A nanobody for the universal stress protein UspA

A phenylalanine sits in a loop of this target, next to a glycine, and several side chains of the nanobody gather around it. The target is the universal stress protein UspA from Youngiibacter, and the binder is a single-domain antibody of 118 residues. All the structures and binding outcomes described here are computed; none has been measured.

Target sequence: MYKKILVATDGSDYSKRAFEVALEMAKRFQSELEILHVIQDYMKGESNVEVRITKEQVEAVSKEIMERTKGEADTGEISITTKTAFGYPASVIIEEANFGFDLVVMGTKGHGPWGGAIMGSVTQRVAGATVCPVLVVK
Starting nanobody: QVQLQESGGGLVQAGGSLRLSCAASGTTYRIIFMGWYRQAPGKERELVAGINRNGRTNYADSVKSRFTISRDNAKNTVYLQMNSLKPEDTAVYYCAALINTPEANMYWGQGTQVTVSS

The predicted pose of the binder on its target:
Amino acid sequence: MYKKILVATDGSDYSKRAFEVALEMAKRFQSELEILHVIQDYMKGESNVEVRITKEQVEAVSKEIMERTKGEADTGEISITTKTAFGYPASVIIEEANFGFDLVVMGTKGHGPWGGAIMGSVTQRVAGATVCPVLVVK
Amino acid sequence: QVQLQESGGGLVQAGGSLRLSCAASGTTYRIIFMGWYRQAPGKERELVAGINRNGRTNYADSVKSRFTISRDNAKNTVYLQMNSLKPEDTAVYYCAALINTPEANMYWGQGTQVTVSS
């Protein structure tokens, strides 16, 4: 059923928990998993704009975020790809979801221990705009 | 502000062809994704075909090899060539466009009916 799962991450604990849920689903459904990190620099990736971030800097940030997201989770034999993109996070996530993904998994930026979660603005915008199902993990 | 004008729907016999087009206007922001979605009665809206600004495409499995999406970035227009149409392709087809903004707005057309008679 869920053949390809997109997990959005910013390296936060919320994102790590979202990845862990997505990984468990991927194991059960034998899904491919893509971990997407968006660097919020809307100038990067636009034609006609000078890019100030070197490839080495991008690779370093990406490696650190991906390592934090995966943590020590046992990925087993799941096919996991990683992708770093630039732009407005919600826009990039919605765009990527349109390319063969059956589920988007995201963390929430809720009110800590008070129980009532308020979704972060990126999560709200993705859930409101994409046709792809969205699973929000607390 | 953003307006999507769809055209090309209609009634066609099974095995026939239709070409849908959708022109976007009312924005100076880049449109990073355009696509065609469809919704048949009692079913959820599904992506039929999508294309981003760089020409990357995606198709629903049910339409692969029969439908072709293309895009004219200069005109902010997307086209869907639909060949070998089947009765199960009958649906309202919606054009959609994703604008590159912090709000991540997805804009939708009014929809155009495609009916494939057996």

Residues are numbered sequentially along each chain, not by an antibody scheme. The phenylalanine is target F99. In the starting model, binder F33, N52, R56 and N58 all pack against it. Around it lie target N98, the acidic helix residues E95 and E96, and the basic residue K83. The binder's CDR3 loop reaches the other side of the site, where it meets target Y88, A90, S91 and I94. Each mutant below is compared with the template, the best design so far.

1. Under R56M, predicted affinity for the target goes down sharply, so the template stays as it is. R56 is in CDR2, where it forms a salt bridge with target E96 and packs on F99, despite having the like charge of K83 nearby. With M56, the model no longer settles on a reliable placement. A likely reason is that methionine, being uncharged, cannot replace the salt bridge.

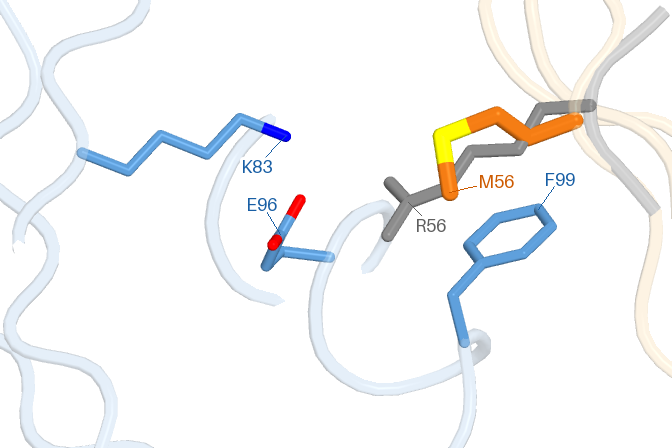
The R56M change, shown with target K83, E96 and F99; the old side chain is gray, the new one orange and the target's residues blue. Throughout, dashed lines are the polar contacts of just the one model drawn; the text counts only contacts that most of the models share.

2. Consider R30K + L98F, which the model expects to worsen binding by a wide margin; neither change is kept. R30, in CDR1, has no steady contact with the target. L98, in CDR3, packs on target I94 and E95. The mutant has no trustworthy pose. The bulkier aromatic ring may not fit where leucine did, but the two changes are not separated.

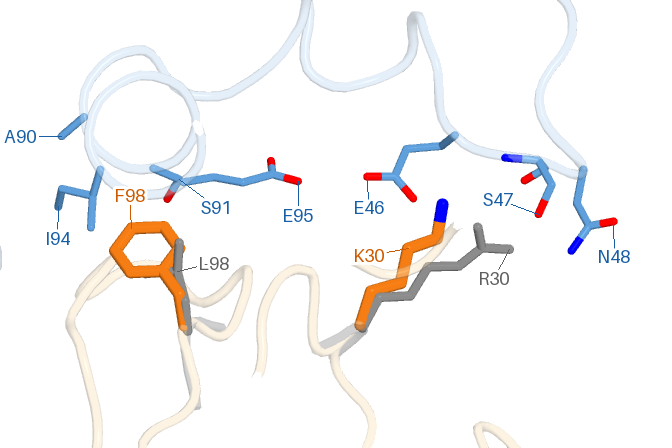
The R30K and L98F changes near target A90, S91, I94 and E95.

3. In the N52G + I99V + E103Q mutant, modelled recognition of the target is plainly poorer, and the template is retained. N52 hydrogen-bonds to target E95 and packs on F99; G52, which has no side chain, makes only slight contact with either. V99 and Q103 touch S91 and R125 as lightly as I99 and E103 did. Binder R53 gains a salt bridge with E95, yet the prediction still falls. The loss at position 52 is the likeliest cause, though the trial does not isolate it.

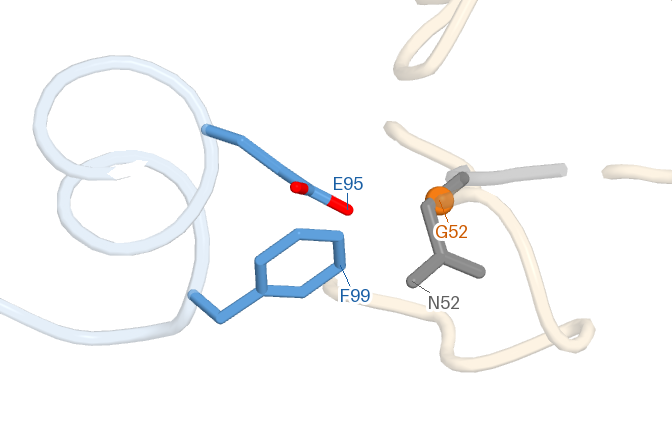
The N52G change beside target E95 and F99.

4. Put simply, R30Y + G50F + A104K is predicted to make this binder stick to the target much less tightly, and the template is unchanged. R30 has no steady contact and G50 only grazes F99, while A104 packs on target A90 and S91. The mutant's placement is unreliable. Lysine is far larger than alanine and charged, which may disturb that close packing, but any of the three changes could be responsible.

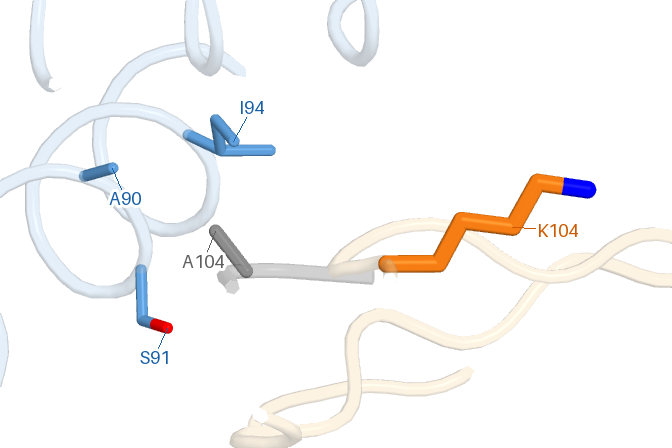
The A104K change near target A90, S91 and I94.

5. One would expect the N58L mutant, compared with the template, to bind the target far more weakly, so N58 remains. This CDR2 side chain hydrogen-bonds to the backbone of target N98 and packs on F99. With L58, confidence in the pose is lost. Leucine can pack but cannot hydrogen-bond, which probably matters here.

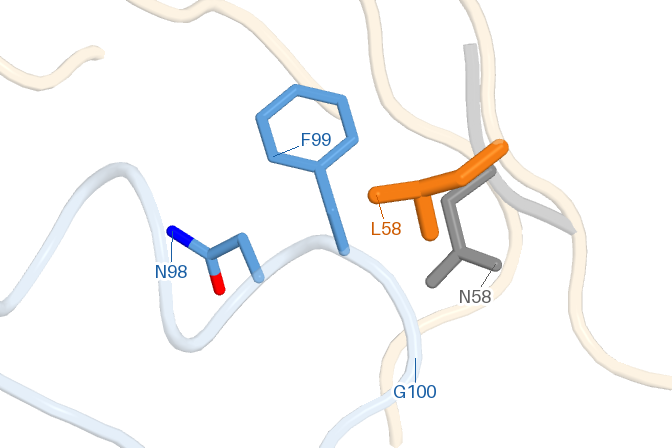
The N58L change beside target N98, F99 and G100.

6. Under L98M + N100F, predicted affinity for the target goes down steeply, and the template carries on. L98 packs on target I94 and E95; N100 packs on Y88. Neither new side chain can be placed dependably. Phenylalanine is larger than asparagine and lacks its polar group, a possible problem beside Y88, but the result belongs to the pair.

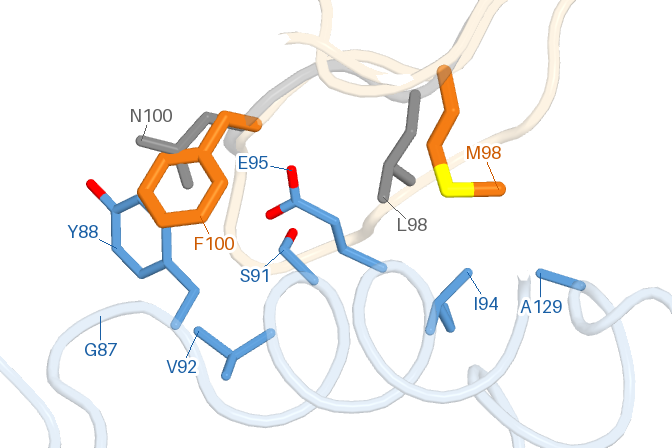
The L98M and N100F changes near target Y88, S91, I94 and E95.

7. Consider T101S + E103N, which the model expects to improve binding; both changes enter the template. Position 101 keeps its backbone hydrogen bond to target S91. At 103, glutamate barely meets target R125, whereas asparagine hydrogen-bonds to it and packs on it. Elsewhere, the backbone of I99 now bonds to S91 and M106 packs on I94. The new R125 contact is a plausible source of the gain, although the two changes are not tested apart.

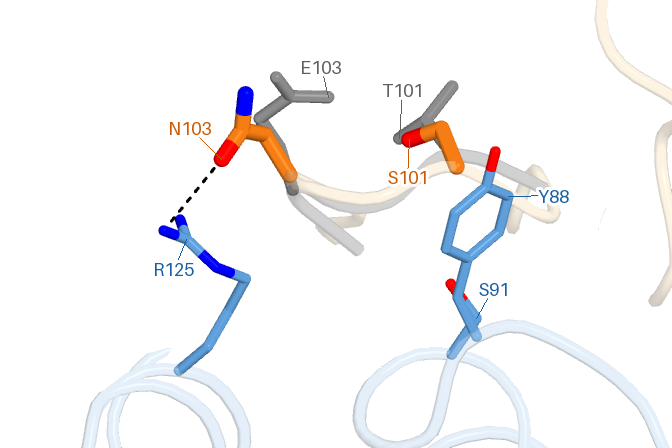
The T101S and E103N changes beside target Y88, S91 and R125.

8. In the P102I + N103G mutant, modelled recognition of the target is much poorer, and the template keeps P102 and N103. P102 packs on target Y88, and N103 holds R125. The mutant has no convincing pose. Glycine has no side chain with which to hold R125, which may contribute, but the effect of P102I cannot be separated from it.

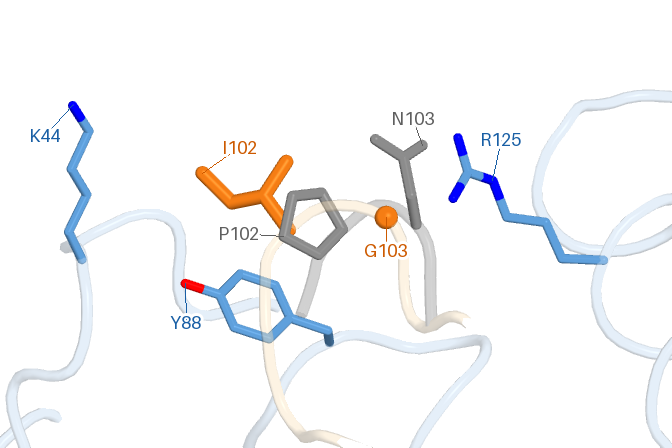
The P102I and N103G changes near target Y88 and R125.

9. Put simply, S101T is predicted to make this binder stick to the target much less tightly, so S101 stays. It returns position 101 to its starting residue, now with N103 in place. The serine's contact is a backbone hydrogen bond to target S91, which threonine could also make in principle, yet the pose becomes uncertain. The contacts do not explain why.

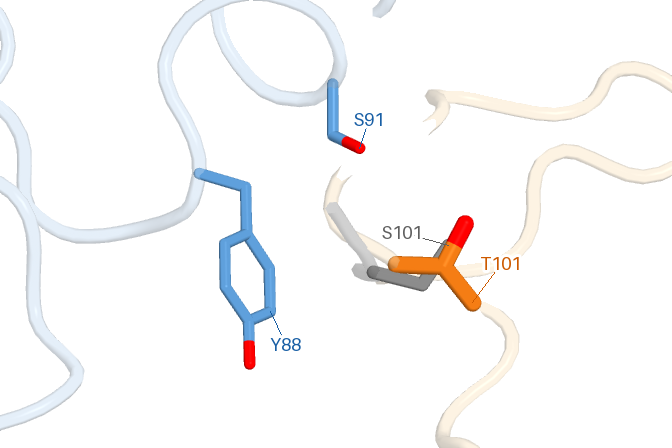
The S101T change beside target Y88 and S91.

10. One would expect the A104R mutant, compared with the template, to bind the target far more weakly, and alanine is kept. A104 packs on target S91, and R104 leaves the model without a firm placement. This time the change stands alone. The long, charged arginine is probably too big for a spot that suits a small side chain.

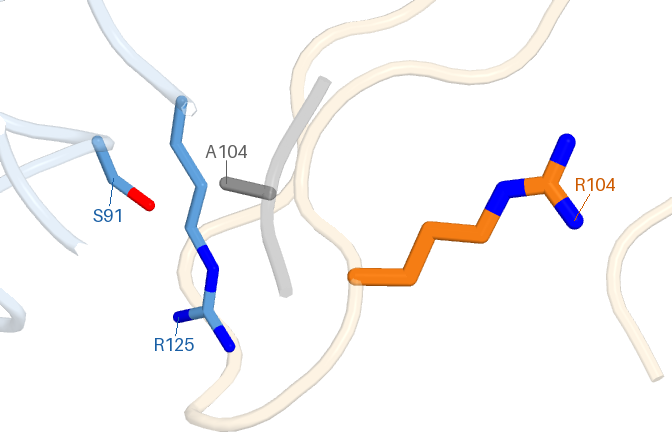
The A104R change near target S91 and R125.

11. Under L98A + N100F + S101Q, predicted affinity for the target goes down heavily, and none of the three is adopted. L98 packs on target I94 and E95, N100 hydrogen-bonds to the backbone of Y88 and packs on that residue, and S101 bonds to S91 through its backbone. The pose is no longer credible. Alanine offers less surface than leucine, and phenylalanine cannot replace asparagine's hydrogen bond; either could contribute.

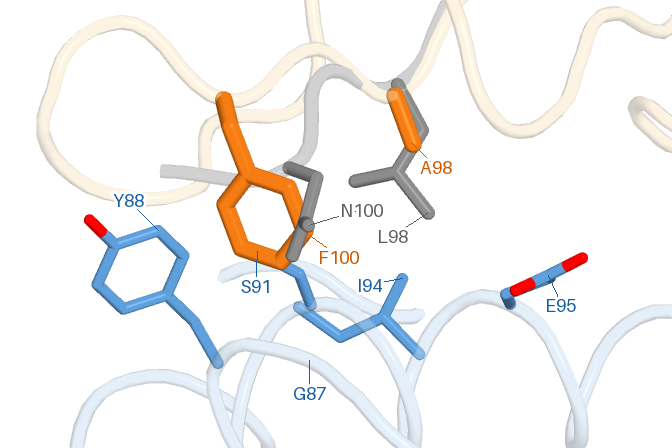
The L98A and N100F changes near target Y88, S91, I94 and E95.

12. Consider N58T + I99D + S101G, which the model expects to improve binding; all three changes join the template. T58 keeps the hydrogen bond to the backbone of target N98 and packs on both N98 and F99. D99 and G101 keep their backbone bonds to S91. F33 also reaches E95, while Y37 loses its hydrogen bond to N98, and the packing of N100 on Y88 and of M106 on I94 disappears. With gains and losses mixed, no single change can be credited.

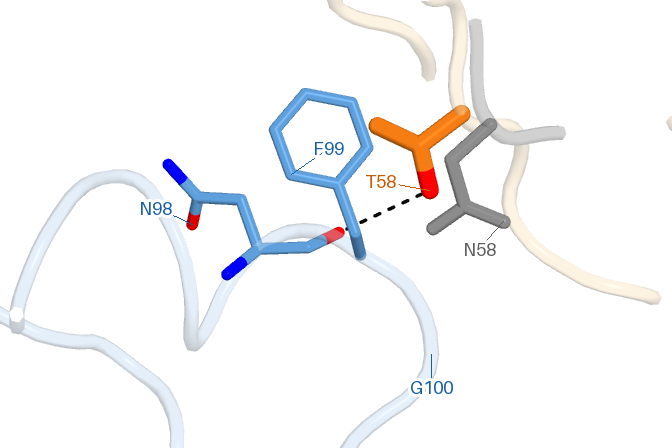
The N58T change beside target N98, F99 and G100.

13. In the R56L mutant, modelled recognition of the target is far poorer, and R56 stays. L56 still packs on target F99, but the salt bridge with E96 is gone. So are T58's packing on N98, the backbone bond from D99 to S91 and the hydrogen bond from N100 to the backbone of Y88. Packing on F99 alone seems not to make up for the lost charge.

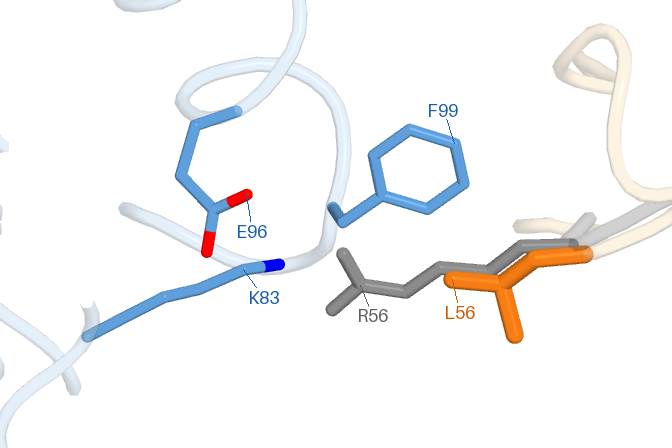
The R56L change near target K83, E96 and F99.

14. Put simply, F33R + N100T + P102S is predicted to make this binder stick to the target much less tightly, so the template is untouched. F33 packs on target E95, N98 and F99; N100 hydrogen-bonds to the backbone of Y88; P102 packs on Y88. The mutant cannot be placed with confidence. Losing an aromatic ring near F99 may hurt, but three contact residues change at once.

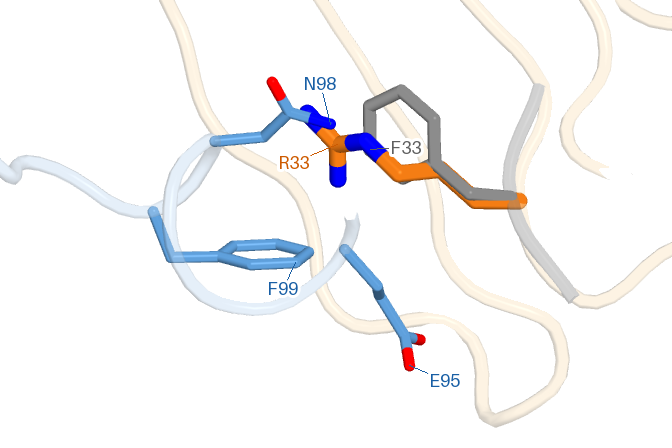
The F33R change beside target E95, N98 and F99.

15. One would expect the R56V mutant, compared with the template, to bind the target far more weakly, and arginine remains. V56 touches F99 but has no charge to pair with target E96. Y37 regains its hydrogen bond to N98, while the same contacts made by T58, D99 and N100 vanish as with leucine. The missing salt bridge again looks like the simplest explanation.

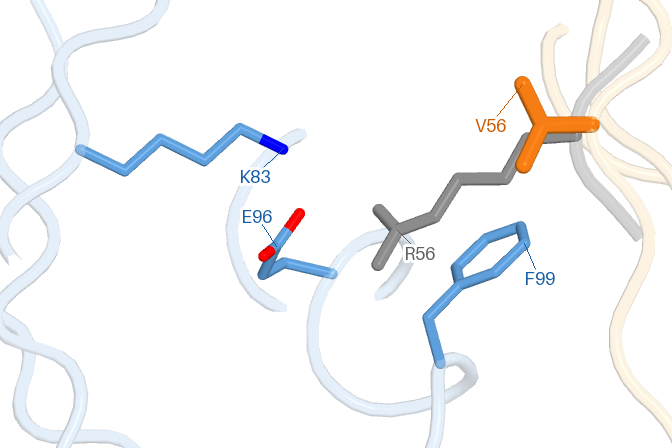
The R56V change near target K83, E96 and F99.

16. Under G101T, predicted affinity for the target goes up, and T101 enters the template. Glycine and threonine both make the backbone hydrogen bond to target S91, so the listed contacts do not account for the gain. Threonine does worse than serine in mutant 9, but there positions 58 and 99 are still asparagine and isoleucine. The value of this residue seems to depend on its surroundings.

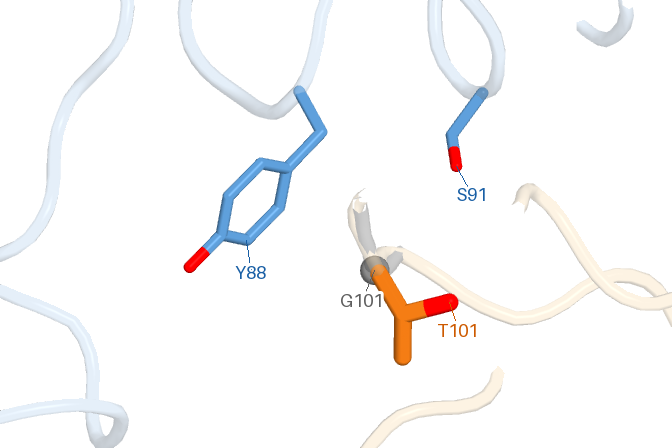
The G101T change beside target Y88 and S91.

17. Consider T58K + L98D, which the model expects to worsen binding severely; the template keeps T58 and L98. T58 hydrogen-bonds to the backbone of target N98 and packs on N98 and F99, while L98 packs on I94 and E95. No reliable pose remains. Aspartate would bring a negative charge towards E95, a likely handicap, though T58K may also do harm.

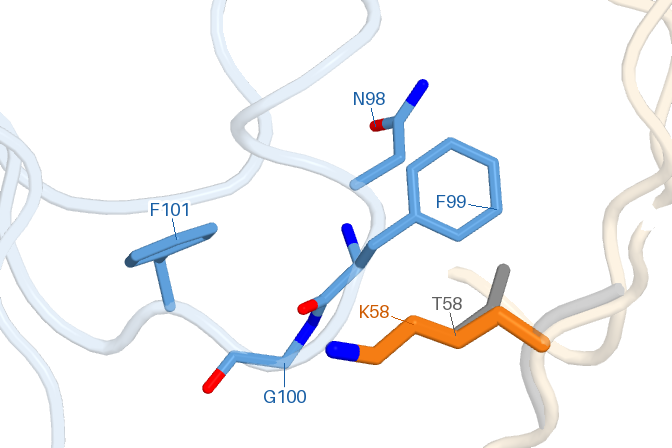
The T58K change near target N98, F99 and G100.

The best design is therefore the template from mutant 16. It differs from the start by N58T, I99D and E103N, since position 101 has returned to threonine. Its predicted binding is far better than the starting design's.

Final nanobody: QVQLQESGGGLVQAGGSLRLSCAASGTTYRIIFMGWYRQAPGKERELVAGINRNGRTTYADSVKSRFTISRDNAKNTVYLQMNSLKPEDTAVYYCAALDNTPNANMYWGQGTQVTVSS

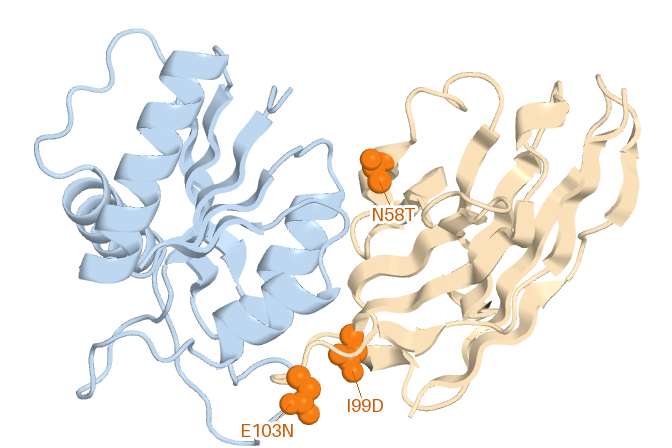
The whole final complex, with the target in pale blue, the binder in pale orange and the side chains that differ from the start as orange spheres.

What does this target want from a binder? The predictions most clearly favor arginine at 56, paired with target E96 and packed on F99: methionine, leucine and valine each fail there alone. Position 58 favors a small polar side chain that bonds to the backbone of N98. Asparagine and threonine both do so; leucine fails alone, and lysine fails alongside L98D.

In CDR3, position 104 favors a small residue, since arginine alone is heavily penalized. Leucine at 98, facing I94 and E95, is best kept: phenylalanine, methionine, alanine and aspartate all appear in failed mutants, though never alone. The same caution applies to keeping F33 and N52 around F99 and E95, and N100 and P102 against Y88. Asparagine at 103 is favored near R125, and aspartate at 99 is tolerated, but both arrive with other changes. Position 101 bonds through its backbone, so its best side chain must be judged in context.

Above all, avoid giving up the charge at 56, the hydrogen bond at 58 or the small side chain at 104.